Biochemist: What is the starting design, and how does it sit on its target?

Structural biologist: It is a 94-residue minibinder against 3-dehydroquinate dehydratase from Leptospira. The structures are computed, and every change in binding is a prediction rather than a measurement.

Biochemist: The target sequence reads: MSKNDSQKIRIILTLNEEEFFGLRTLPKADFLEIRLDQFRSDNDTPEKILHKIKELSASCVFTYRQPEDSSLESLGIWNRDNIAPLLSGLESGKHYIDLELDKDNPVFNGIDEDRFGIIRSVHSFSGVPDFEELLFFLRPVTEEVLATVKSELPFQRIFKIAALPKDEQESEEFQHSALKLSKFCAKQNIPIGFCGILMGESGKEFRIFPEKIGSQFTYCCLGEPKAPGQVDLETVLSKRKLKD

The binder starts as: MSEEKKRKLTEEDLEELEEMLRIIIRSSGDHDEDRAKFYLRYFLQYFLKFYKRHGGNPEVEEILEILIRAYYNGHSADEIFEVYEELLEIVRRR

This is the structural model for those sequences.
Amino acid sequence: MSKNDSQKIRIILTLNEEEFFGLRTLPKADFLEIRLDQFRSDNDTPEKILHKIKELSASCVFTYRQPEDSSLESLGIWNRDNIAPLLSGLESGKHYIDLELDKDNPVFNGIDEDRFGIIRSVHSFSGVPDFEELLFFLRPVTEEVLATVKSELPFQRIFKIAALPKDEQESEEFQHSALKLSKFCAKQNIPIGFCGILMGESGKEFRIFPEKIGSQFTYCCLGEPKAPGQVDLETVLSKRKLKD
Amino acid sequence: MSEEKKRKLTEEDLEELEEMLRIIIRSSGDHDEDRAKFYLRYFLQYFLKFYKRHGGNPEVEEILEILIRAYYNGHSADEIFEVYEELLEIVRRR
């Protein structure tokens, strides 16, 4: 893994079904997140997704968000069998799979980790974790990397934590703990990418400037925000002066 | 050498697992059931997977599976903790 990968902020654009299929050109984001729970699971949908990805030459994050971690109702039912045409057709080493840390996601059972990067994700609606609690989540992610016998994965394994603060004090606490974790990982040479997200309106600044809380990634939306605190891609690009 | 290297749990691993558990105990002691169950959700799944992968004791695995079932059947964090001291003794082979 190069130093450039660990220092570069990556922009992930989350899309629903209508937005994704409506794309005519590749948006200026590093990855397109396909929330499969927000896609209908018609028989031809996997092939249509694959064709659009190839048409755009997109790198994607595939997510099947469990109900406990989503504010949205699921629109489709996905399993290993109905997603297989999509996964088998994807270019190796170009895409991420989001795997929630507390369980194996059945839709992605048996994926070949030589083909996909892995995001291990946690969503907290029960308050913000402090530094020791962040280390609690980091431990299993680190152990997965250490258990891998291969010398290199397609991308750096990512630990993602999104937390909803109850008030401004919790917002400030998360900012401090996330930045401290990022510095700890760097100082200890822990080979895990970090994505920290402060949910809600108090986190908007860090969607635009994730480095201020040590996050190497940010998630944005297309057009109108779908939840409090989301920031659209054009605003992120404009504020970061990346529209050149 | 094999493609996946299995290793026995060390005292350092046990200390790390105990630290993870202290977060849950702190939440239960503060009567914050939601926070305790939030961390328990991750602890049980992580420990079972880690223990199986690294040559775990079948008795420990059975206890962990019972605790996971209790969690999903709606048992409280305190009820699950009543069994946890037994688990620690087994993991330490005492």

Which parts meet?

Structural biologist: The binder's second and third helices lie against a target helix and its neighbouring strand and loops. Binder residues M20, I23, Y39, Y42 and F43 gather around the target's F136, while F38, Y39 and Y42 touch its F137. Around this hydrophobic centre, the binder's R26 and R35 form salt bridges with target E133, and its R41 with target D102.

Biochemist: What happens with D30K and F38E?

Structural biologist: The design is predicted to bind much better. The binder's F38 rests against target V122, H123, S124 and F137, whereas E38 hydrogen-bonds to S124 and S126. Those serines plausibly suit a carboxylate better than a phenyl ring. Binder position 30 has no steady contact before or after, though its charge reversal could contribute. Both mutations carry forward into the parent sequence, the best design so far.

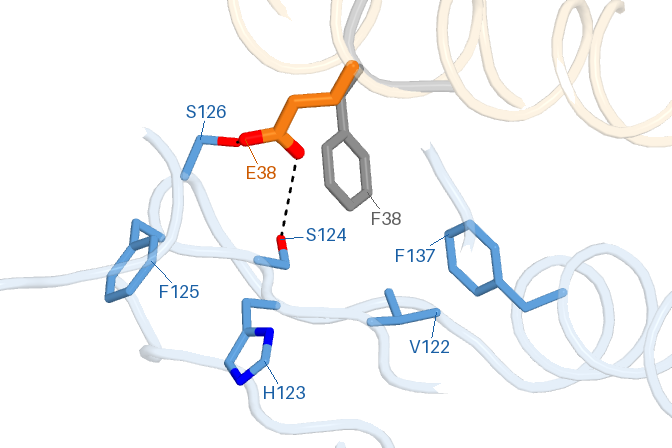
F38E near target S124, S126 and F137, with the old side chain gray, the new one orange and target residues blue. Dashes in these pictures mark polar contacts in a single prediction; the text follows the consensus of the predictions, so the two can differ.

Biochemist: And R35K, Y42V and F43Y together?

Structural biologist: Predicted affinity falls sharply, and no reliable complex emerges. In the parent, R35 bonds to the target's V128 backbone and pairs with E133, while Y42 spans target L101, D102, V122, F136 and F137. Lysine offers fewer hydrogen bonds, valine has far less reach, and Y43 adds a hydroxyl near target F136. Any of these could be responsible.

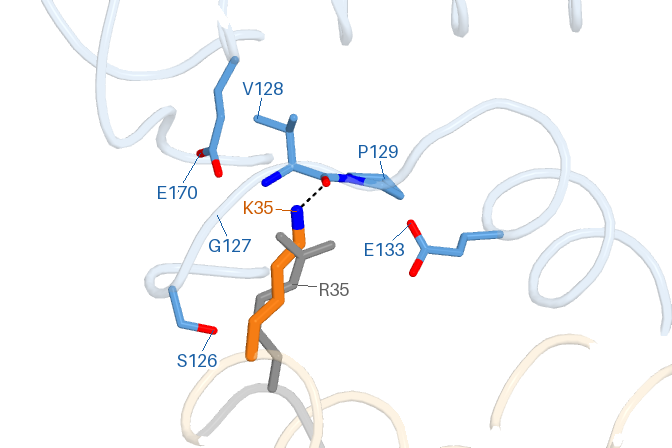
R35K beside target S126, G127, V128 and E133.

Biochemist: How about R26E, F43M and Q45Y?

Structural biologist: This design is predicted to bind far worse, with no dependable placement. R26E puts an acid where the binder had a salt bridge to target E132, so repulsion is plausible. The binder also loses the F43 ring against target F136 and gains bulk where Q45 meets D102 and K103.

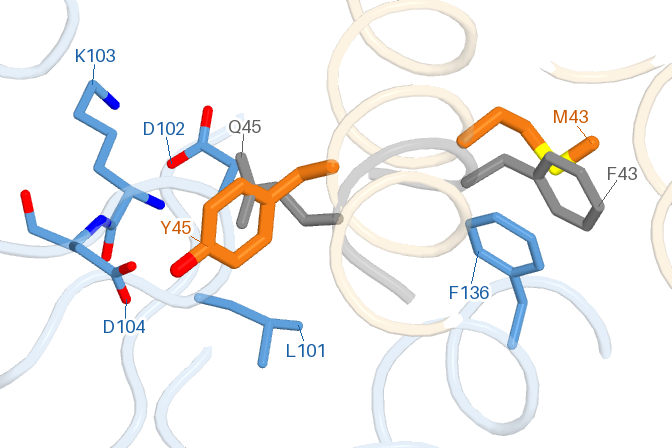
Q45Y and F43M with target D102, K103 and F136.

Biochemist: What do M20Q, R26Y and Y39V do?

Structural biologist: They bring a large fall in predicted affinity and leave the binding geometry uncertain. The parent's M20 touches target F136 and R139, its R26 pairs with E132, and its Y39 lies against F137 while hydrogen-bonding to E133. Glutamine is more polar, tyrosine uncharged, and valine short and without a hydroxyl, so each may weaken a contact.

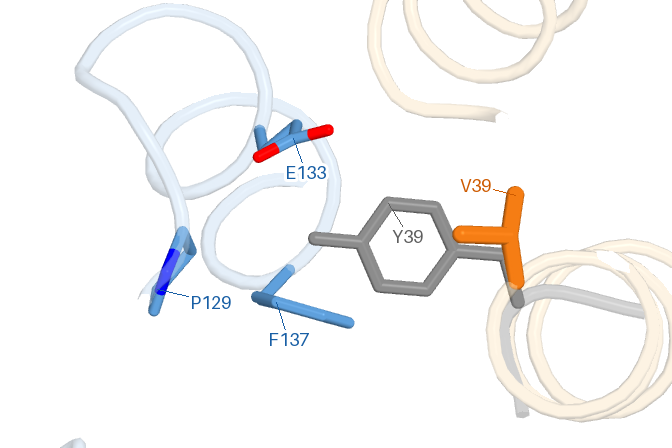
Y39V overlaid on the parent's pose, near target P129, E133 and F137.

Biochemist: Take H31Y with F43L.

Structural biologist: The pair is predicted to bind much worse, and the binder finds no convincing position. Its loop residue H31 hydrogen-bonds to target E133 in the parent, a bond the longer tyrosine may not reproduce. L43 stays hydrophobic, but may fit target F136 less well than a flat ring.

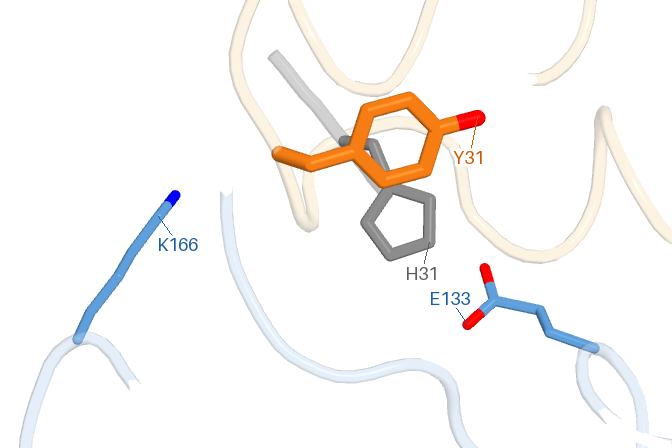
H31Y alongside target E133 and K166.

Biochemist: What about E12R and D13R, in the binder's second helix?

Structural biologist: Predicted affinity drops steeply, with no trustworthy pose. Neither original residue steadily touches the target, so contacts do not explain this. Replacing both acids with arginines might disturb the binder's own helix or its overall electrostatics. The parent sequence still holds just D30K and F38E.

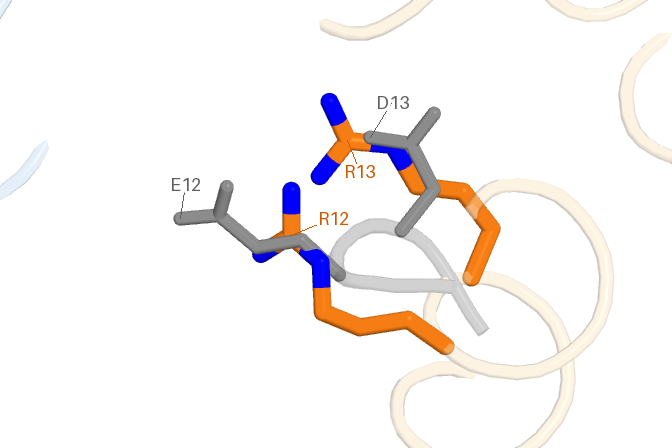
E12R and D13R, with no target residue near enough to draw.

Biochemist: Suppose the binder takes E19Y, S27D and Y39H.

Structural biologist: It is predicted to bind far worse, and its placement is unresolved. E19Y removes the charge that pairs with target R139. The parent's S27 and Y39 both hydrogen-bond to target E133; aspartate could repel that acid, and histidine may be too short to reach it.

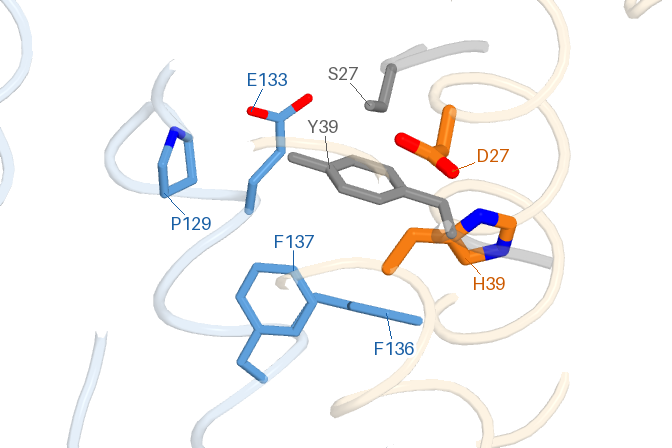
Y39H and S27D overlaid on the parent's pose, near target E133, F136 and F137.

Biochemist: How does the combination of I24V, E38K and F43Y fare?

Structural biologist: Predicted affinity falls a long way, though this design does have a modelled pose. K38 gives up the bonds to target S124 and S126 for a salt bridge to D69 and a backbone bond to H123, and sits near the like-charged K103. The binder's V24 keeps its contact with target F136, but Y43 only grazes that ring. The new bonds apparently fail to repay these losses.

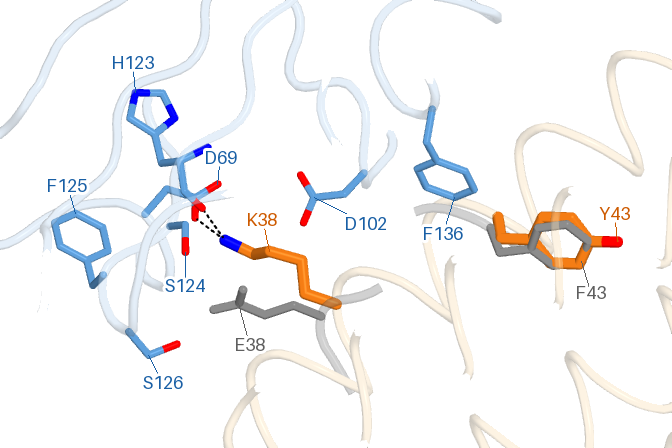
E38K and F43Y with target D69, H123, S124, S126 and F136.

Biochemist: And I24F with Y42E?

Structural biologist: That design is predicted to bind much worse and cannot be placed with confidence. Y42E replaces a broad ring with an acid among the target's L101, V122 and F137, close to the acidic D102, which looks costly. The larger F24 might also crowd target F136.

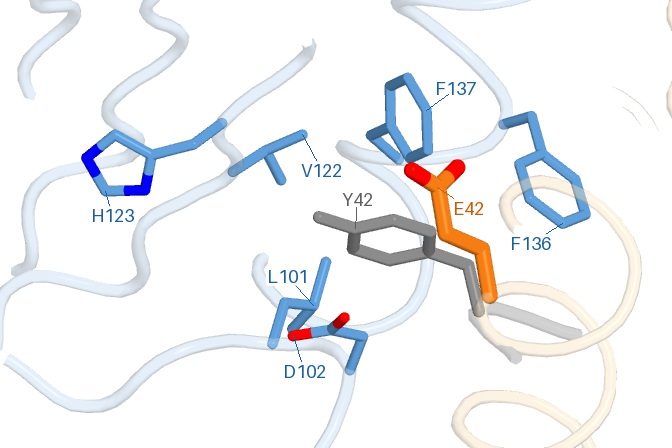
Y42E overlaid on the parent's pose, among target L101, D102, V122, F136 and F137.

Biochemist: What comes of Y42F and Q45L?

Structural biologist: A large drop in predicted affinity, again without a credible complex. F42 keeps the ring but lacks the hydroxyl, and L45 puts a nonpolar group where glutamine meets the target's charged D102 and K103. Polar groups may matter at this edge, but the pair cannot tell us which.

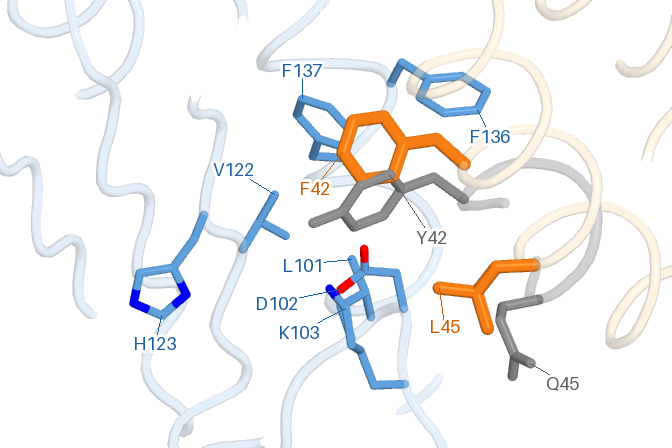
Y42F and Q45L near target L101, D102, K103 and H123.

Biochemist: Then M20Y and Y42K?

Structural biologist: These are predicted to bind far worse, with no settled arrangement. Lysine might in principle pair with target D102, but it lacks the flat face that Y42 offers the nearby hydrophobic residues. Y20 is also bulkier and stiffer than the methionine lying against target F136 and R139.

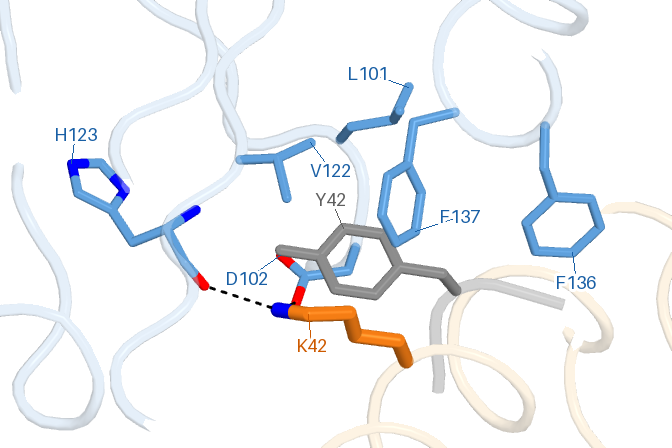
Y42K among target L101, D102, V122, F136 and F137.

Biochemist: What is the effect of R35F and Y42H?

Structural biologist: Predicted affinity falls, though less steeply. H42 touches the same target residues as the tyrosine. F35 still touches target S126 but loses arginine's bond to the V128 backbone and its salt bridge to E133, and the binder's E38 loses its bond to S126. Those polar losses are a plausible cause, although the smaller ring may contribute. The parent is unchanged.

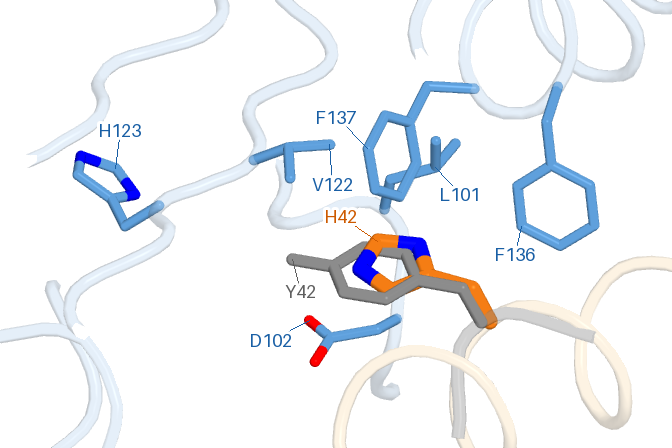
Y42H with target L101, D102, V122, F136 and F137.

Biochemist: How about D34E and I80L?

Structural biologist: The design is predicted to bind better. The binder's D34 has no steady contact, while E34, one methylene longer, reaches target S126. Position 80, in the binder's fifth helix, makes no steady contact in either form. The added reach may help, even as binder H31 loses its bond to target E133, but neither mutation is tested alone. Both join the parent sequence.

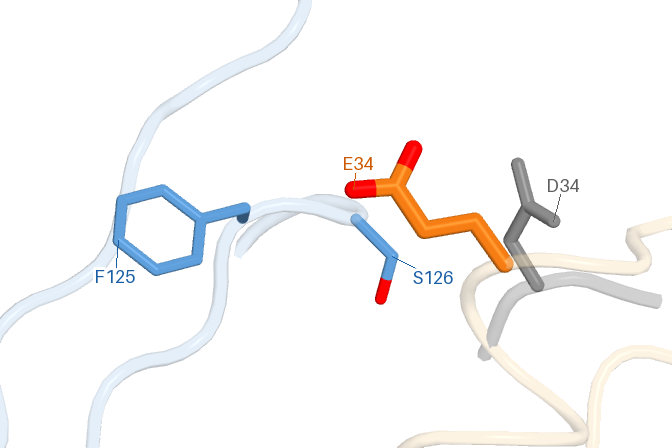
D34E beside target F125 and S126.

Biochemist: What happens with E16I, I23V and E82A?

Structural biologist: Predicted affinity rises. I16 keeps the contact with target R139 while removing a negative charge near E143, which may relieve repulsion. V23 still touches target E133 and F136, and position 82 has no steady contact either way. Elsewhere, binder E19 regains its salt bridge to target R139 and Y46 hydrogen-bonds to E143, while binder R22 and R53 lose salt bridges. All three mutations are carried forward.

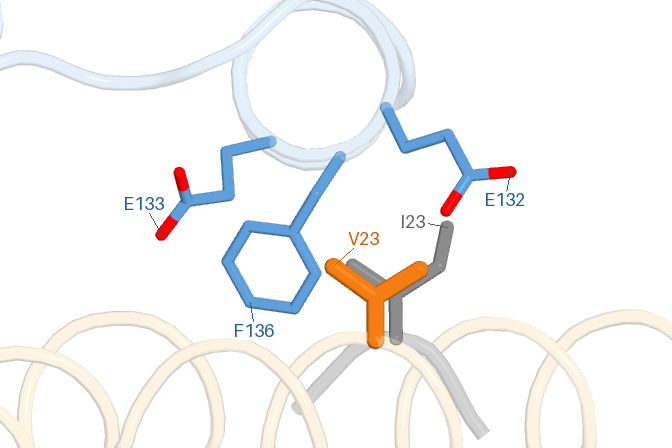
I23V near target E132, E133 and F136.

Biochemist: And D13R, H31Y and R53S?

Structural biologist: This design is predicted to bind much worse, and the binder shifts on the target. R13 now pairs with target E133 and Y31 meets P140 and E143, while position 53 has no steady contact before or after. Meanwhile binder M20, R26 and S27 lose contacts with target R139, E132 and E133, respectively. The new contacts seem to belong to a poorer overall fit.

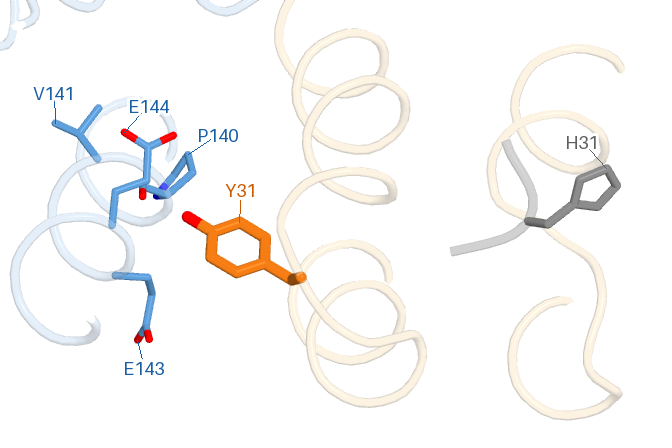
H31Y near target P140 and E143, with the parent binder overlaid on the variant's pose.

Biochemist: What do E34Y and E38Y give?

Structural biologist: Predicted affinity falls heavily, and no pose is well supported. In the parent, E34 touches target S126, and E38 hydrogen-bonds to that serine and to the backbone of F125 and S126. Bulky rings probably cannot match a carboxylate's fit against this loop.

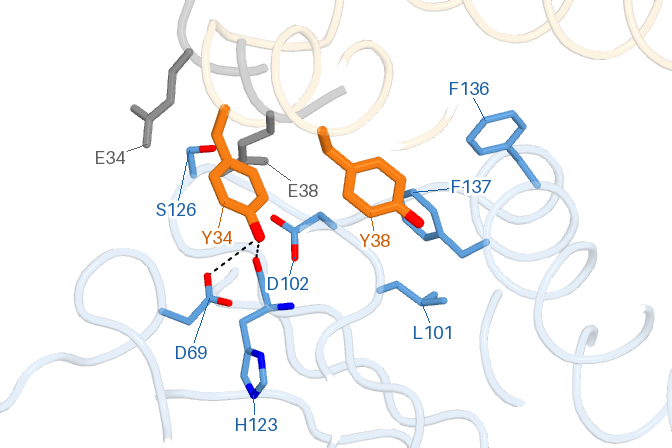
E38Y and E34Y with target D102, H123, S126 and F137.

Biochemist: And V23L, F43Y and Y46P?

Structural biologist: They are predicted to bind far worse, leaving no reliable model of the complex. The parent's Y46 lies along target R139, P140 and E143 and hydrogen-bonds to E143. Proline removes that ring and may kink the binder's third helix. L23 and Y43 also alter the surface facing target F136, so the cause may be shared.

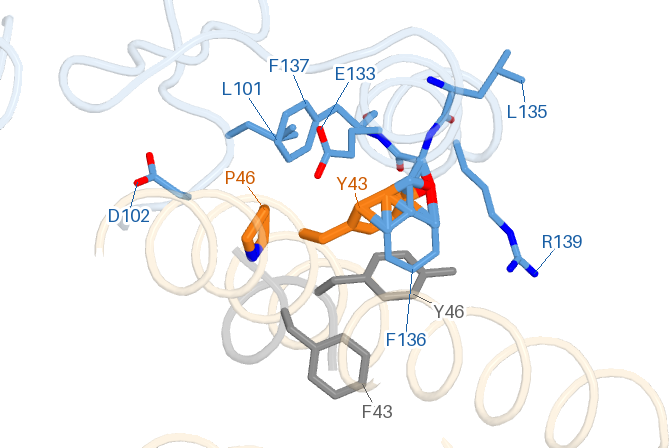
Y46P and F43Y near target F136, F137 and R139.

Biochemist: Which design comes out best overall?

Structural biologist: The one carrying E16I, I23V, D30K, D34E, F38E, I80L and E82A. It is predicted to bind much better than the start, with a confidently modelled interface.

Its sequence is: MSEEKKRKLTEEDLEILEEMLRVIIRSSGKHDEERAKEYLRYFLQYFLKFYKRHGGNPEVEEILEILIRAYYNGHSADELFAVYEELLEIVRRR

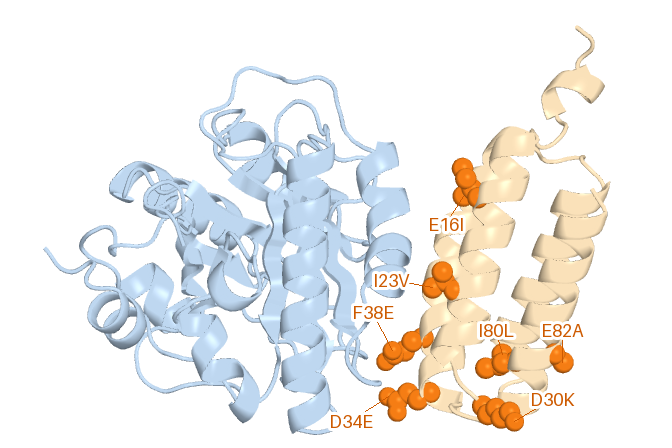
The final complex, with the target pale blue, the binder pale orange and side chains that differ from the start as orange spheres.

Biochemist: So what does this target want from a binder?

Structural biologist: The predictions favor hydrophobic and aromatic cover for target F136 and F137, supplied by binder M20, V23, I24, Y39, Y42 and F43. Around that centre they favor matched polar partners: binder E38 for the target's F125 and S126, with E34 alongside, R35 for the loop backbone and E133, and the hydroxyls of S27 and Y39 for E133. Binder R26 pairs with target D130 and E132, R41 with D102, and E19 with R139. At the target helix's far end, binder I16 meets R139 and Y46 meets P140 and E143.

They disfavor designs that replace binder Y39, Y42, F43 or R35, put lysine or an aromatic ring at 38, place acids at 26 or 27 facing the target's glutamates, or introduce arginine at 13 or proline at 46. Since every mutation comes with others, these preferences are inferences from combinations.